# Mutating an antibody Fv against an Hpt domain protein

The antibody covered a helical surface on an Hpt domain-containing protein from unclassified Lachnospiraceae. Glutamates and arginines lay there among leucines and isoleucines.

Target sequence: MDLQTKMRLERLGMDVPSTLARFLDNEKMLIKFLKKFEADDNMVKLTAAIKGGDVKTAFEAAHVLKGISANLSLGNLNTLISEQTELLRKEHLTQAGKMLPEVQEAYDEAKQIISILKV

Starting Fv: VH: EVQLVESGGGLVKPGGSLKLSCAASGFTFSDYNMSWVRQTPEKRLEWVATINRRGKLKYYPDSVKGRFTISRDNAKNSLYLQMSSLRSEDTAMYYCARAIYDVGIGIYFDYWGQGTSVTVSS VL: EIVLTQSPALMAASPGEKVTITCSVSLSVGYNSLFWYQQKSETSPKPWIYGTSKLASGVPVRFSGSGSGTSYSLTISSMEAEDAATYYCQQYDFELITFGGGTKLEIK

The two are predicted to dock like this:
Amino acid sequence: MDLQTKMRLERLGMDVPSTLARFLDNEKMLIKFLKKFEADDNMVKLTAAIKGGDVKTAFEAAHVLKGISANLSLGNLNTLISEQTELLRKEHLTQAGKMLPEVQEAYDEAKQIISILKV
Amino acid sequence: EVQLVESGGGLVKPGGSLKLSCAASGFTFSDYNMSWVRQTPEKRLEWVATINRRGKLKYYPDSVKGRFTISRDNAKNSLYLQMSSLRSEDTAMYYCARAIYDVGIGIYFDYWGQGTSVTVSS
Amino acid sequence: EIVLTQSPALMAASPGEKVTITCSVSLSVGYNSLFWYQQKSETSPKPWIYGTSKLASGVPVRFSGSGSGTSYSLTISSMEAEDAATYYCQQYDFELITFGGGTKLEIK
């Protein structure tokens, strides 16, 4: 993995050596799975559910994002979405809603960096 | 009016420590990411640290990583920079800045304070 | 390491002249965007241009920005005395945030 790619992934909160190890040191496999994240729509679902007061749907979308971010080692997003998921599990919708701007920023940062990764 | 007022600068010996403060007013402080940016005597601008709205994510360049800690207290509308193991190259005017993230464009600083001066000298 | 090289470091222009300041980036930045700040003597920097070409609030329309990849510019179509300042470029990609060395623009 070149230095440029490593630095971009580290900007997302990824521990690159340990993440590569989980992908059998296969950089192409890791990037392929990251590229699949570009098609994710769970942030749209999460936002709509919180604004619509649908705590159950919001929790389900957040829980999916928590799993995706953990599997891809998107540590910045995972830190924030994990806290938001727990608030939604407890049905603390107002507190979870206050987190939307920072969760959206971490999500958008991940999508932007992934979009410019070289295959 | 957005206002950012830095304080806590001064003269410090190499190896010393100093804590900078920034008082924010005129906006909802907890809605914004915040940064420290410094300007050297040679007039070069150097980013020092960024902290997200709730203080969960903190970012530093390698030049200060492990020596500087950014923090915030949203109840007091205050931003902090704890500096330790100071070196002569840390001599600068330190600005508190409001950081704007614009999706698809990046991060920029829309409001800057007046700065507080730090001199690291024997 | 990413280096932002501003050119020229110092220049002067008469009122009405066209001014072009450049920022060369040693590696192509991922967002294809650059930021510019204006700093006058004894003051802090102010946002001037963001997203390569978007003027910040209150910036006169005689200013424009352009560029992509590794080459960016700030242009003043007709120099005015109030435009005398130092201009800094900034990138957001490698090492998160870095600035150019500045271009000091003086009025003749």

Every structure and binding outcome here was predicted by computer, and none was measured. The prefixes H: and L: mark the antibody's heavy and light chains, each numbered sequentially, and unprefixed residues belong to the target. Each round mutated the running best, initially the starting Fv, and was compared with it.

## Round 1: phenylalanine in place of H:Tyr101, alanine in place of H:Gly104

In CDR-H3, H:Tyr101 rested against Glu105, while H:Gly104 grazed Gln112. The variant was expected to be a far weaker binder and was dropped. It could not be placed reliably on the target, so contacts could not show whether the lost hydroxyl or the added methyl mattered.

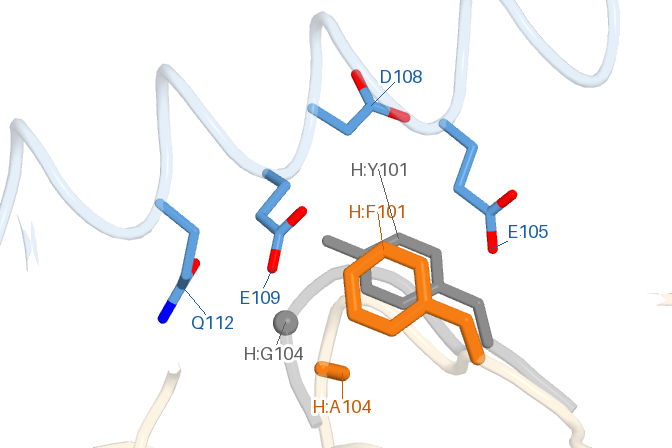
Phenylalanine in place of H:Tyr101 and alanine in place of H:Gly104 near Glu105 and Gln112, with old side chains gray, new ones orange and target residues blue. Here and below, any dashes link polar atoms that lie close in one sampled model; only those that persist from model to model count as bonds in the text.

## Round 2: serine in place of L:Tyr31, histidine in place of L:Tyr92

L:Tyr31 in CDR-L1 touched Gln112, and L:Tyr92 in CDR-L3 lay against Arg11 and hydrogen-bonded to Glu109. Predicted binding fell sharply, and the starting Fv stayed. No dependable pose emerged, though the smaller side chains may have fallen short of their partners.

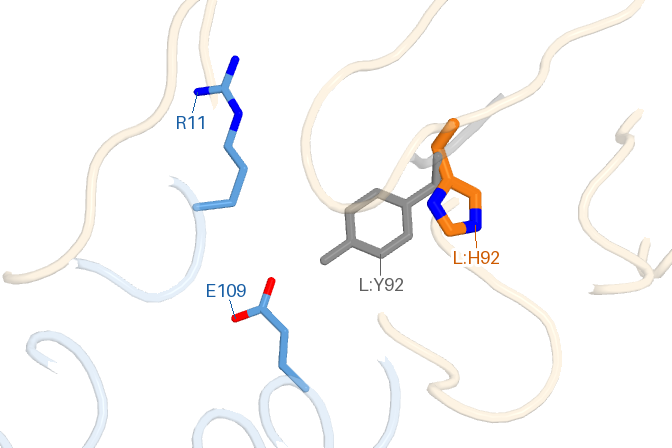
Histidine in place of L:Tyr92, beside Arg11 and Glu109.

## Round 3: glutamine in place of H:Arg53, valine in place of L:Gly30

H:Arg53 in CDR-H2 touched Pro101 and formed a salt bridge with Glu105, while L:Gly30 skimmed Arg8 and Ile116. Expected to be a far stronger binder, this variant became the running best.

Glutamine hydrogen-bonded to Glu105 and leaned on Glu102, suggesting that a neutral donor suited this acidic patch. Valine only brushed Arg8, but elsewhere the backbone of L:Phe94 gained a hydrogen bond to Arg11. Neither mutation could be credited alone.

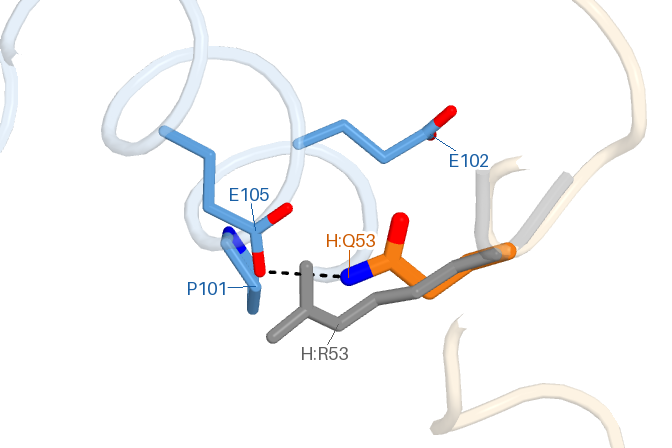
Glutamine in place of H:Arg53, with Pro101, Glu102 and Glu105.

## Round 4: glycine in place of L:Asp93, leucine in place of L:Phe94

In CDR-L3, L:Asp93 formed salt bridges with Arg8 and Arg11, and L:Phe94 contacted Arg8, Leu12, Gln112, Ile113 and Ile116. Both backbones bonded to Arg11. The prediction was a much weaker binder, which was discarded. There was no trustworthy pose, but removing the charge facing two arginines was a plausible cost.

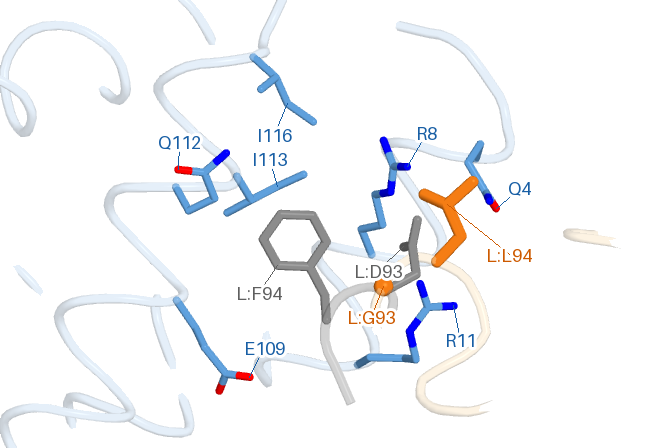
Glycine in place of L:Asp93 and leucine in place of L:Phe94, overlaid on the earlier pose near Arg8, Arg11 and Ile113.

## Round 5: threonine in place of H:Lys56, isoleucine in place of L:Leu96

H:Lys56 in CDR-H2 lay along Leu80 and paired with Glu83, while L:Leu96 in CDR-L3 touched Arg11. The pair was rejected, with binding expected to be far weaker. Isoleucine still met Arg11, but threonine scarcely reached Leu80 or Glu83 and was probably too short.

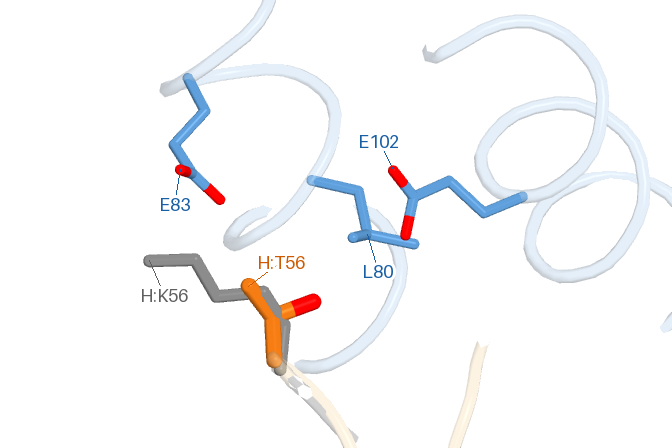
Threonine in place of H:Lys56, near Leu80, Glu83 and Glu102.

## Round 6: arginine in place of H:Leu57, serine in place of L:Leu27

H:Leu57 in CDR-H2 covered Asn76 and Leu80, and L:Leu27 in CDR-L1 touched Gln4. A far weaker binder was predicted, so the running best stood. Arginine hydrogen-bonded to Asn76 and serine to Gln4, but H:Lys56 lost Glu83, and both heavy-chain positions lost their packing with Leu80. The new bonds apparently could not compensate.

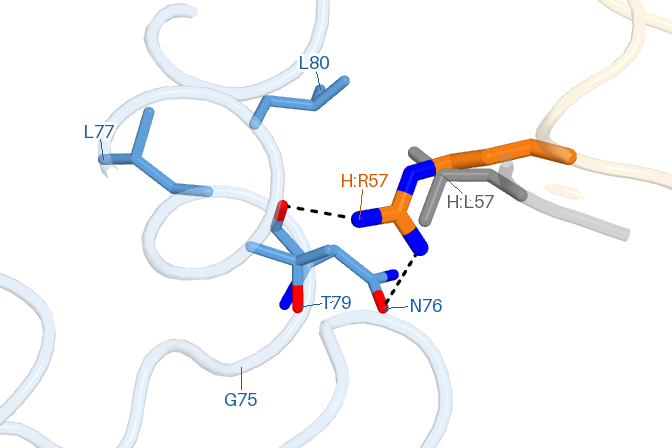
Arginine in place of H:Leu57, near Asn76, Thr79 and Leu80.

## Round 7: leucine in place of H:Lys56, valine in place of L:Phe94

H:Lys56 engaged Leu80 and Glu83, while the contacts of L:Phe94 included Leu12, Ile113 and Ile116. The result was expected to be a stronger binder, and both mutations were carried forward.

Leucine lay against Leu80 and Glu83, which suggested that packing there mattered more than the salt bridge. Valine settled against Arg11, Leu12 and Ile113, and the CDR-L1 backbone gained hydrogen bonds to Arg8 and Gln112. Either mutation could have supplied the gain.

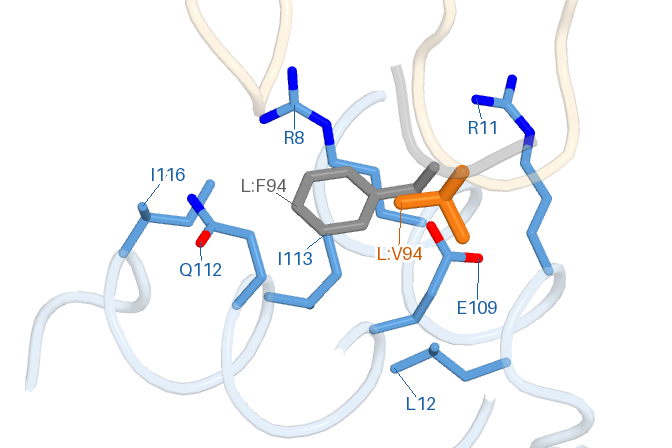
Valine in place of L:Phe94, among Arg11, Leu12, Ile113 and Ile116.

## Round 8: threonine in place of H:Arg54, tyrosine in place of L:Val94

H:Arg54 in CDR-H2 touched Met99 and formed a salt bridge with Glu102, and L:Val94 met Arg11, Leu12 and Ile113. This variant, predicted to be a weaker binder, was set aside. Threonine traded the salt bridge for a hydrogen bond. Tyrosine bonded to Gln4 and Arg8, away from the hydrophobic patch, and the two CDR-L1 backbone bonds disappeared. Losses on either chain may have contributed.

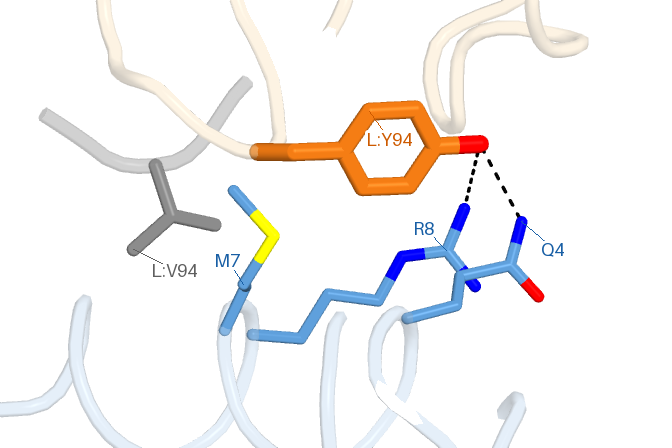
Tyrosine in place of L:Val94 near Gln4, Met7 and Arg8, with the old binder overlaid on the new pose.

## Round 9: methionine in place of L:Val30, alanine in place of L:Val94

L:Val30 touched Ile113 and Ile116, its backbone bonded to Gln112, while L:Val94 still met Arg11, Leu12 and Ile113. Expected binding was about unchanged, and both valines stayed. Methionine spread over Glu109, Gln112 and Ile113, perhaps offsetting alanine's retreat to Arg8 and Arg11 and the loss of L:Asp93's bonds to Arg11.

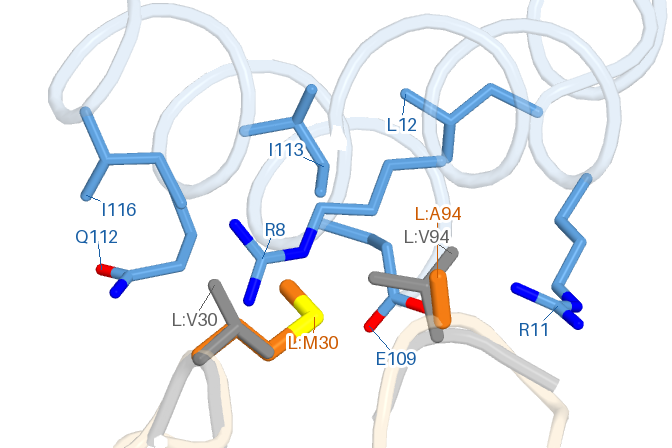
Methionine in place of L:Val30 and alanine in place of L:Val94, near Arg8, Arg11, Gln112 and Ile113.

## Round 10: threonine in place of H:Tyr101, leucine in place of L:Val29

H:Tyr101 spanned Glu105, Asp108 and Glu109, whereas L:Val29 in CDR-L1 just brushed Arg8. The mutations were expected to give a far weaker binder and were dropped. Threonine reached and hydrogen-bonded to Glu105 alone, leucine found no lasting contact, and H:Asn52 and H:Gln53 lost their bonds to Glu102 and Glu105. The broad ring may have steadied the heavy chain on this acidic stretch.

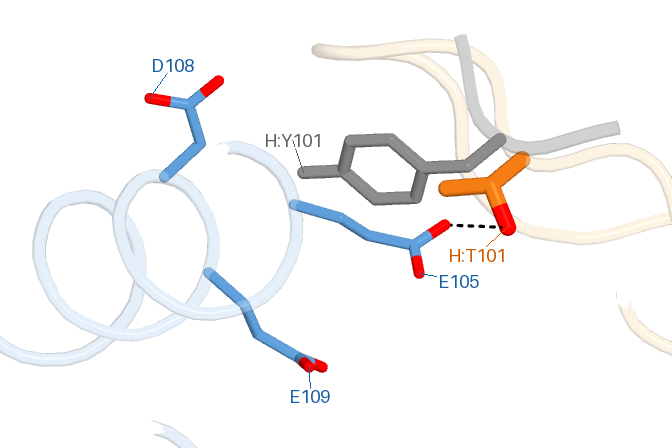
Threonine in place of H:Tyr101, beside Glu105, Asp108 and Glu109.

## Round 11: glutamine in place of both H:Leu57 and L:Leu96

H:Leu57 covered Asn76, Thr79 and Leu80, and L:Leu96 leaned on Arg11. Predicted binding weakened greatly, so the leucines remained. With the pose uncertain, it could only be inferred that polar amides substituted poorly for nonpolar packing at one or both sites.

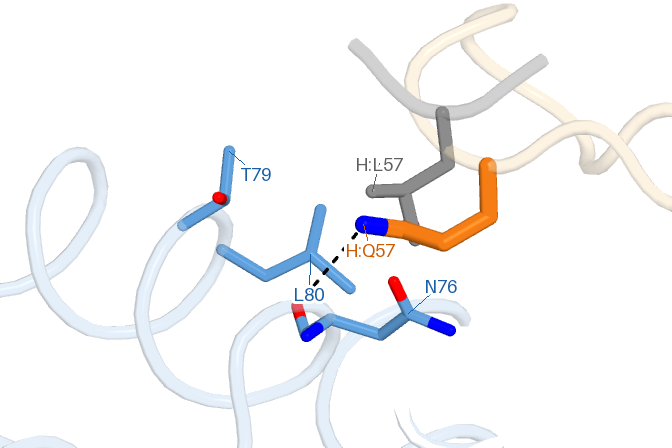
Glutamine in place of H:Leu57, with Asn76, Thr79 and Leu80.

## Round 12: glycine in place of L:Glu95

L:Glu95 in CDR-L3 held its negative charge close to that of Glu109. This single mutation gave what was expected to be a stronger binder, the new running best. Glycine hardly met Arg11 or Glu109, although L:Val30 gained contact with Arg8. Relief of charge repulsion was the likeliest explanation.

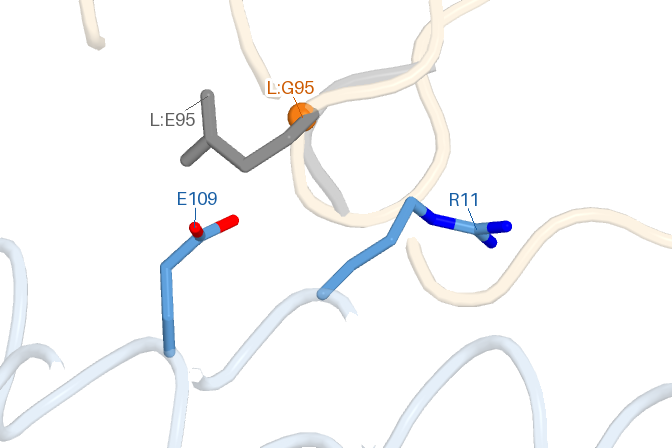
Glycine in place of L:Glu95, near Arg11 and Glu109.

## Round 13: glutamine in place of L:Leu27, tyrosine in place of L:Leu96

L:Leu27 rested on Gln4 and L:Leu96 on Arg11. The variant was predicted to bind about equally well and was not adopted. Glutamine only grazed Gln4, suggesting that this contact mattered little, while tyrosine preserved the packing against Arg11.

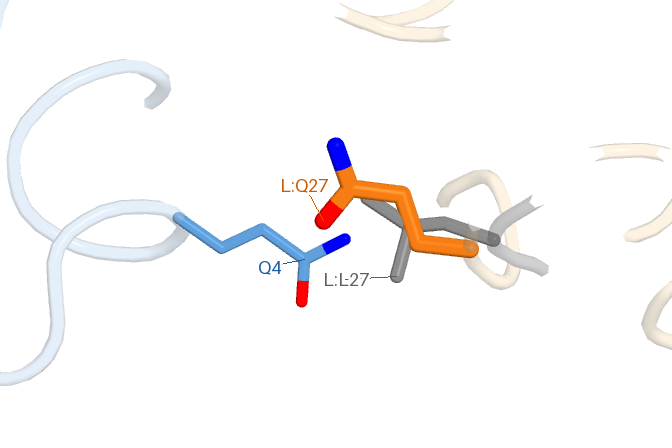
Glutamine in place of L:Leu27, beside Gln4.

## Round 14: phenylalanine in place of H:Leu57, glycine in place of L:Tyr92

H:Leu57 lay over Asn76, Thr79 and Leu80, and L:Tyr92 touched and hydrogen-bonded to Glu109. A much weaker binder was expected, and neither mutation was kept. Phenylalanine retained leucine's partners, but glycine held none. The antibody shifted, losing heavy-chain hydrogen bonds to Glu102 and Glu105, perhaps because the tyrosine had served as an anchor.

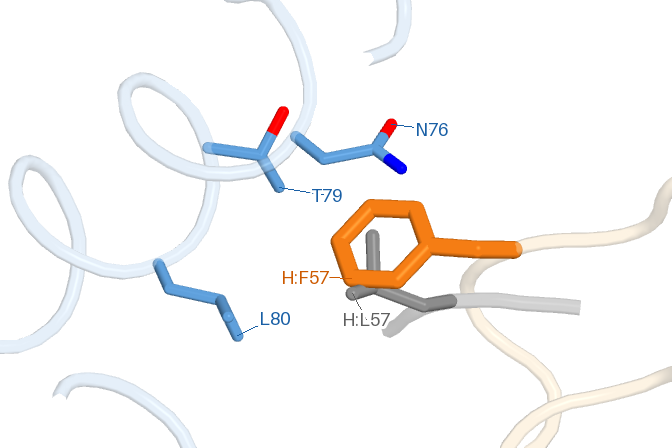
Phenylalanine in place of H:Leu57, near Asn76, Thr79 and Leu80.

## Round 15: proline in place of H:Arg54

H:Arg54 lay against Met99 and paired with Glu102. Expected to be a weaker binder, the variant was discarded. Proline touched Glu102 without a salt bridge, and neighboring H:Gln53 lost its bond to Glu105. The missing charge, proline's constrained backbone or both were probably responsible.

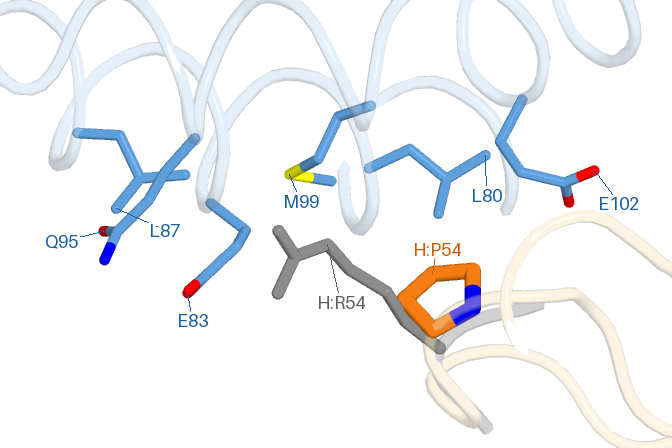
Proline in place of H:Arg54, near Met99 and Glu102.

## The final design and what the target wanted

The best design overall came from round 12 and was expected to be a far stronger binder than the starting Fv. Its new residues were H:Gln53, H:Leu56, L:Val30, L:Val94 and L:Gly95.

Final Fv: VH: EVQLVESGGGLVKPGGSLKLSCAASGFTFSDYNMSWVRQTPEKRLEWVATINQRGLLKYYPDSVKGRFTISRDNAKNSLYLQMSSLRSEDTAMYYCARAIYDVGIGIYFDYWGQGTSVTVSS VL: EIVLTQSPALMAASPGEKVTITCSVSLSVVYNSLFWYQQKSETSPKPWIYGTSKLASGVPVRFSGSGSGTSYSLTISSMEAEDAATYYCQQYDVGLITFGGGTKLEIK

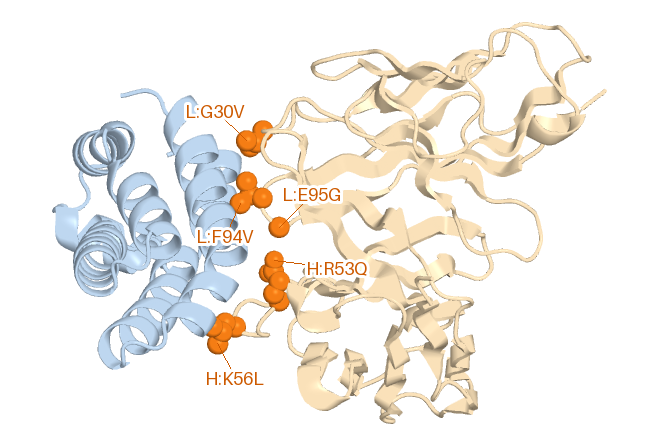
The final complex, with the target pale blue, the antibody pale orange and side chains that differ from the start as orange spheres.

Along the acidic stretch from Glu102 to Glu109, the predictions favored neutral hydrogen-bond donors (H:Asn33, H:Asn52 and H:Gln53), a positive charge at H:Arg54, and the rings of H:Tyr101, L:Tyr31 and L:Tyr92. Opposite Arg8 and Arg11, they favored acidic L:Asp93, with L:Leu96 or a tyrosine there for packing. Nonpolar side chains suited the hydrophobic patches: H:Leu56 and H:Leu57 over Leu80, and L:Val30 and L:Val94 around Ile113.

The predictions disfavored an acid at light-chain position 95, small replacements for the tyrosines, and polar substitutions that uncovered Leu80. Only the mutations of L:Glu95 and H:Arg54 were tested alone, so the other preferences remained less certain.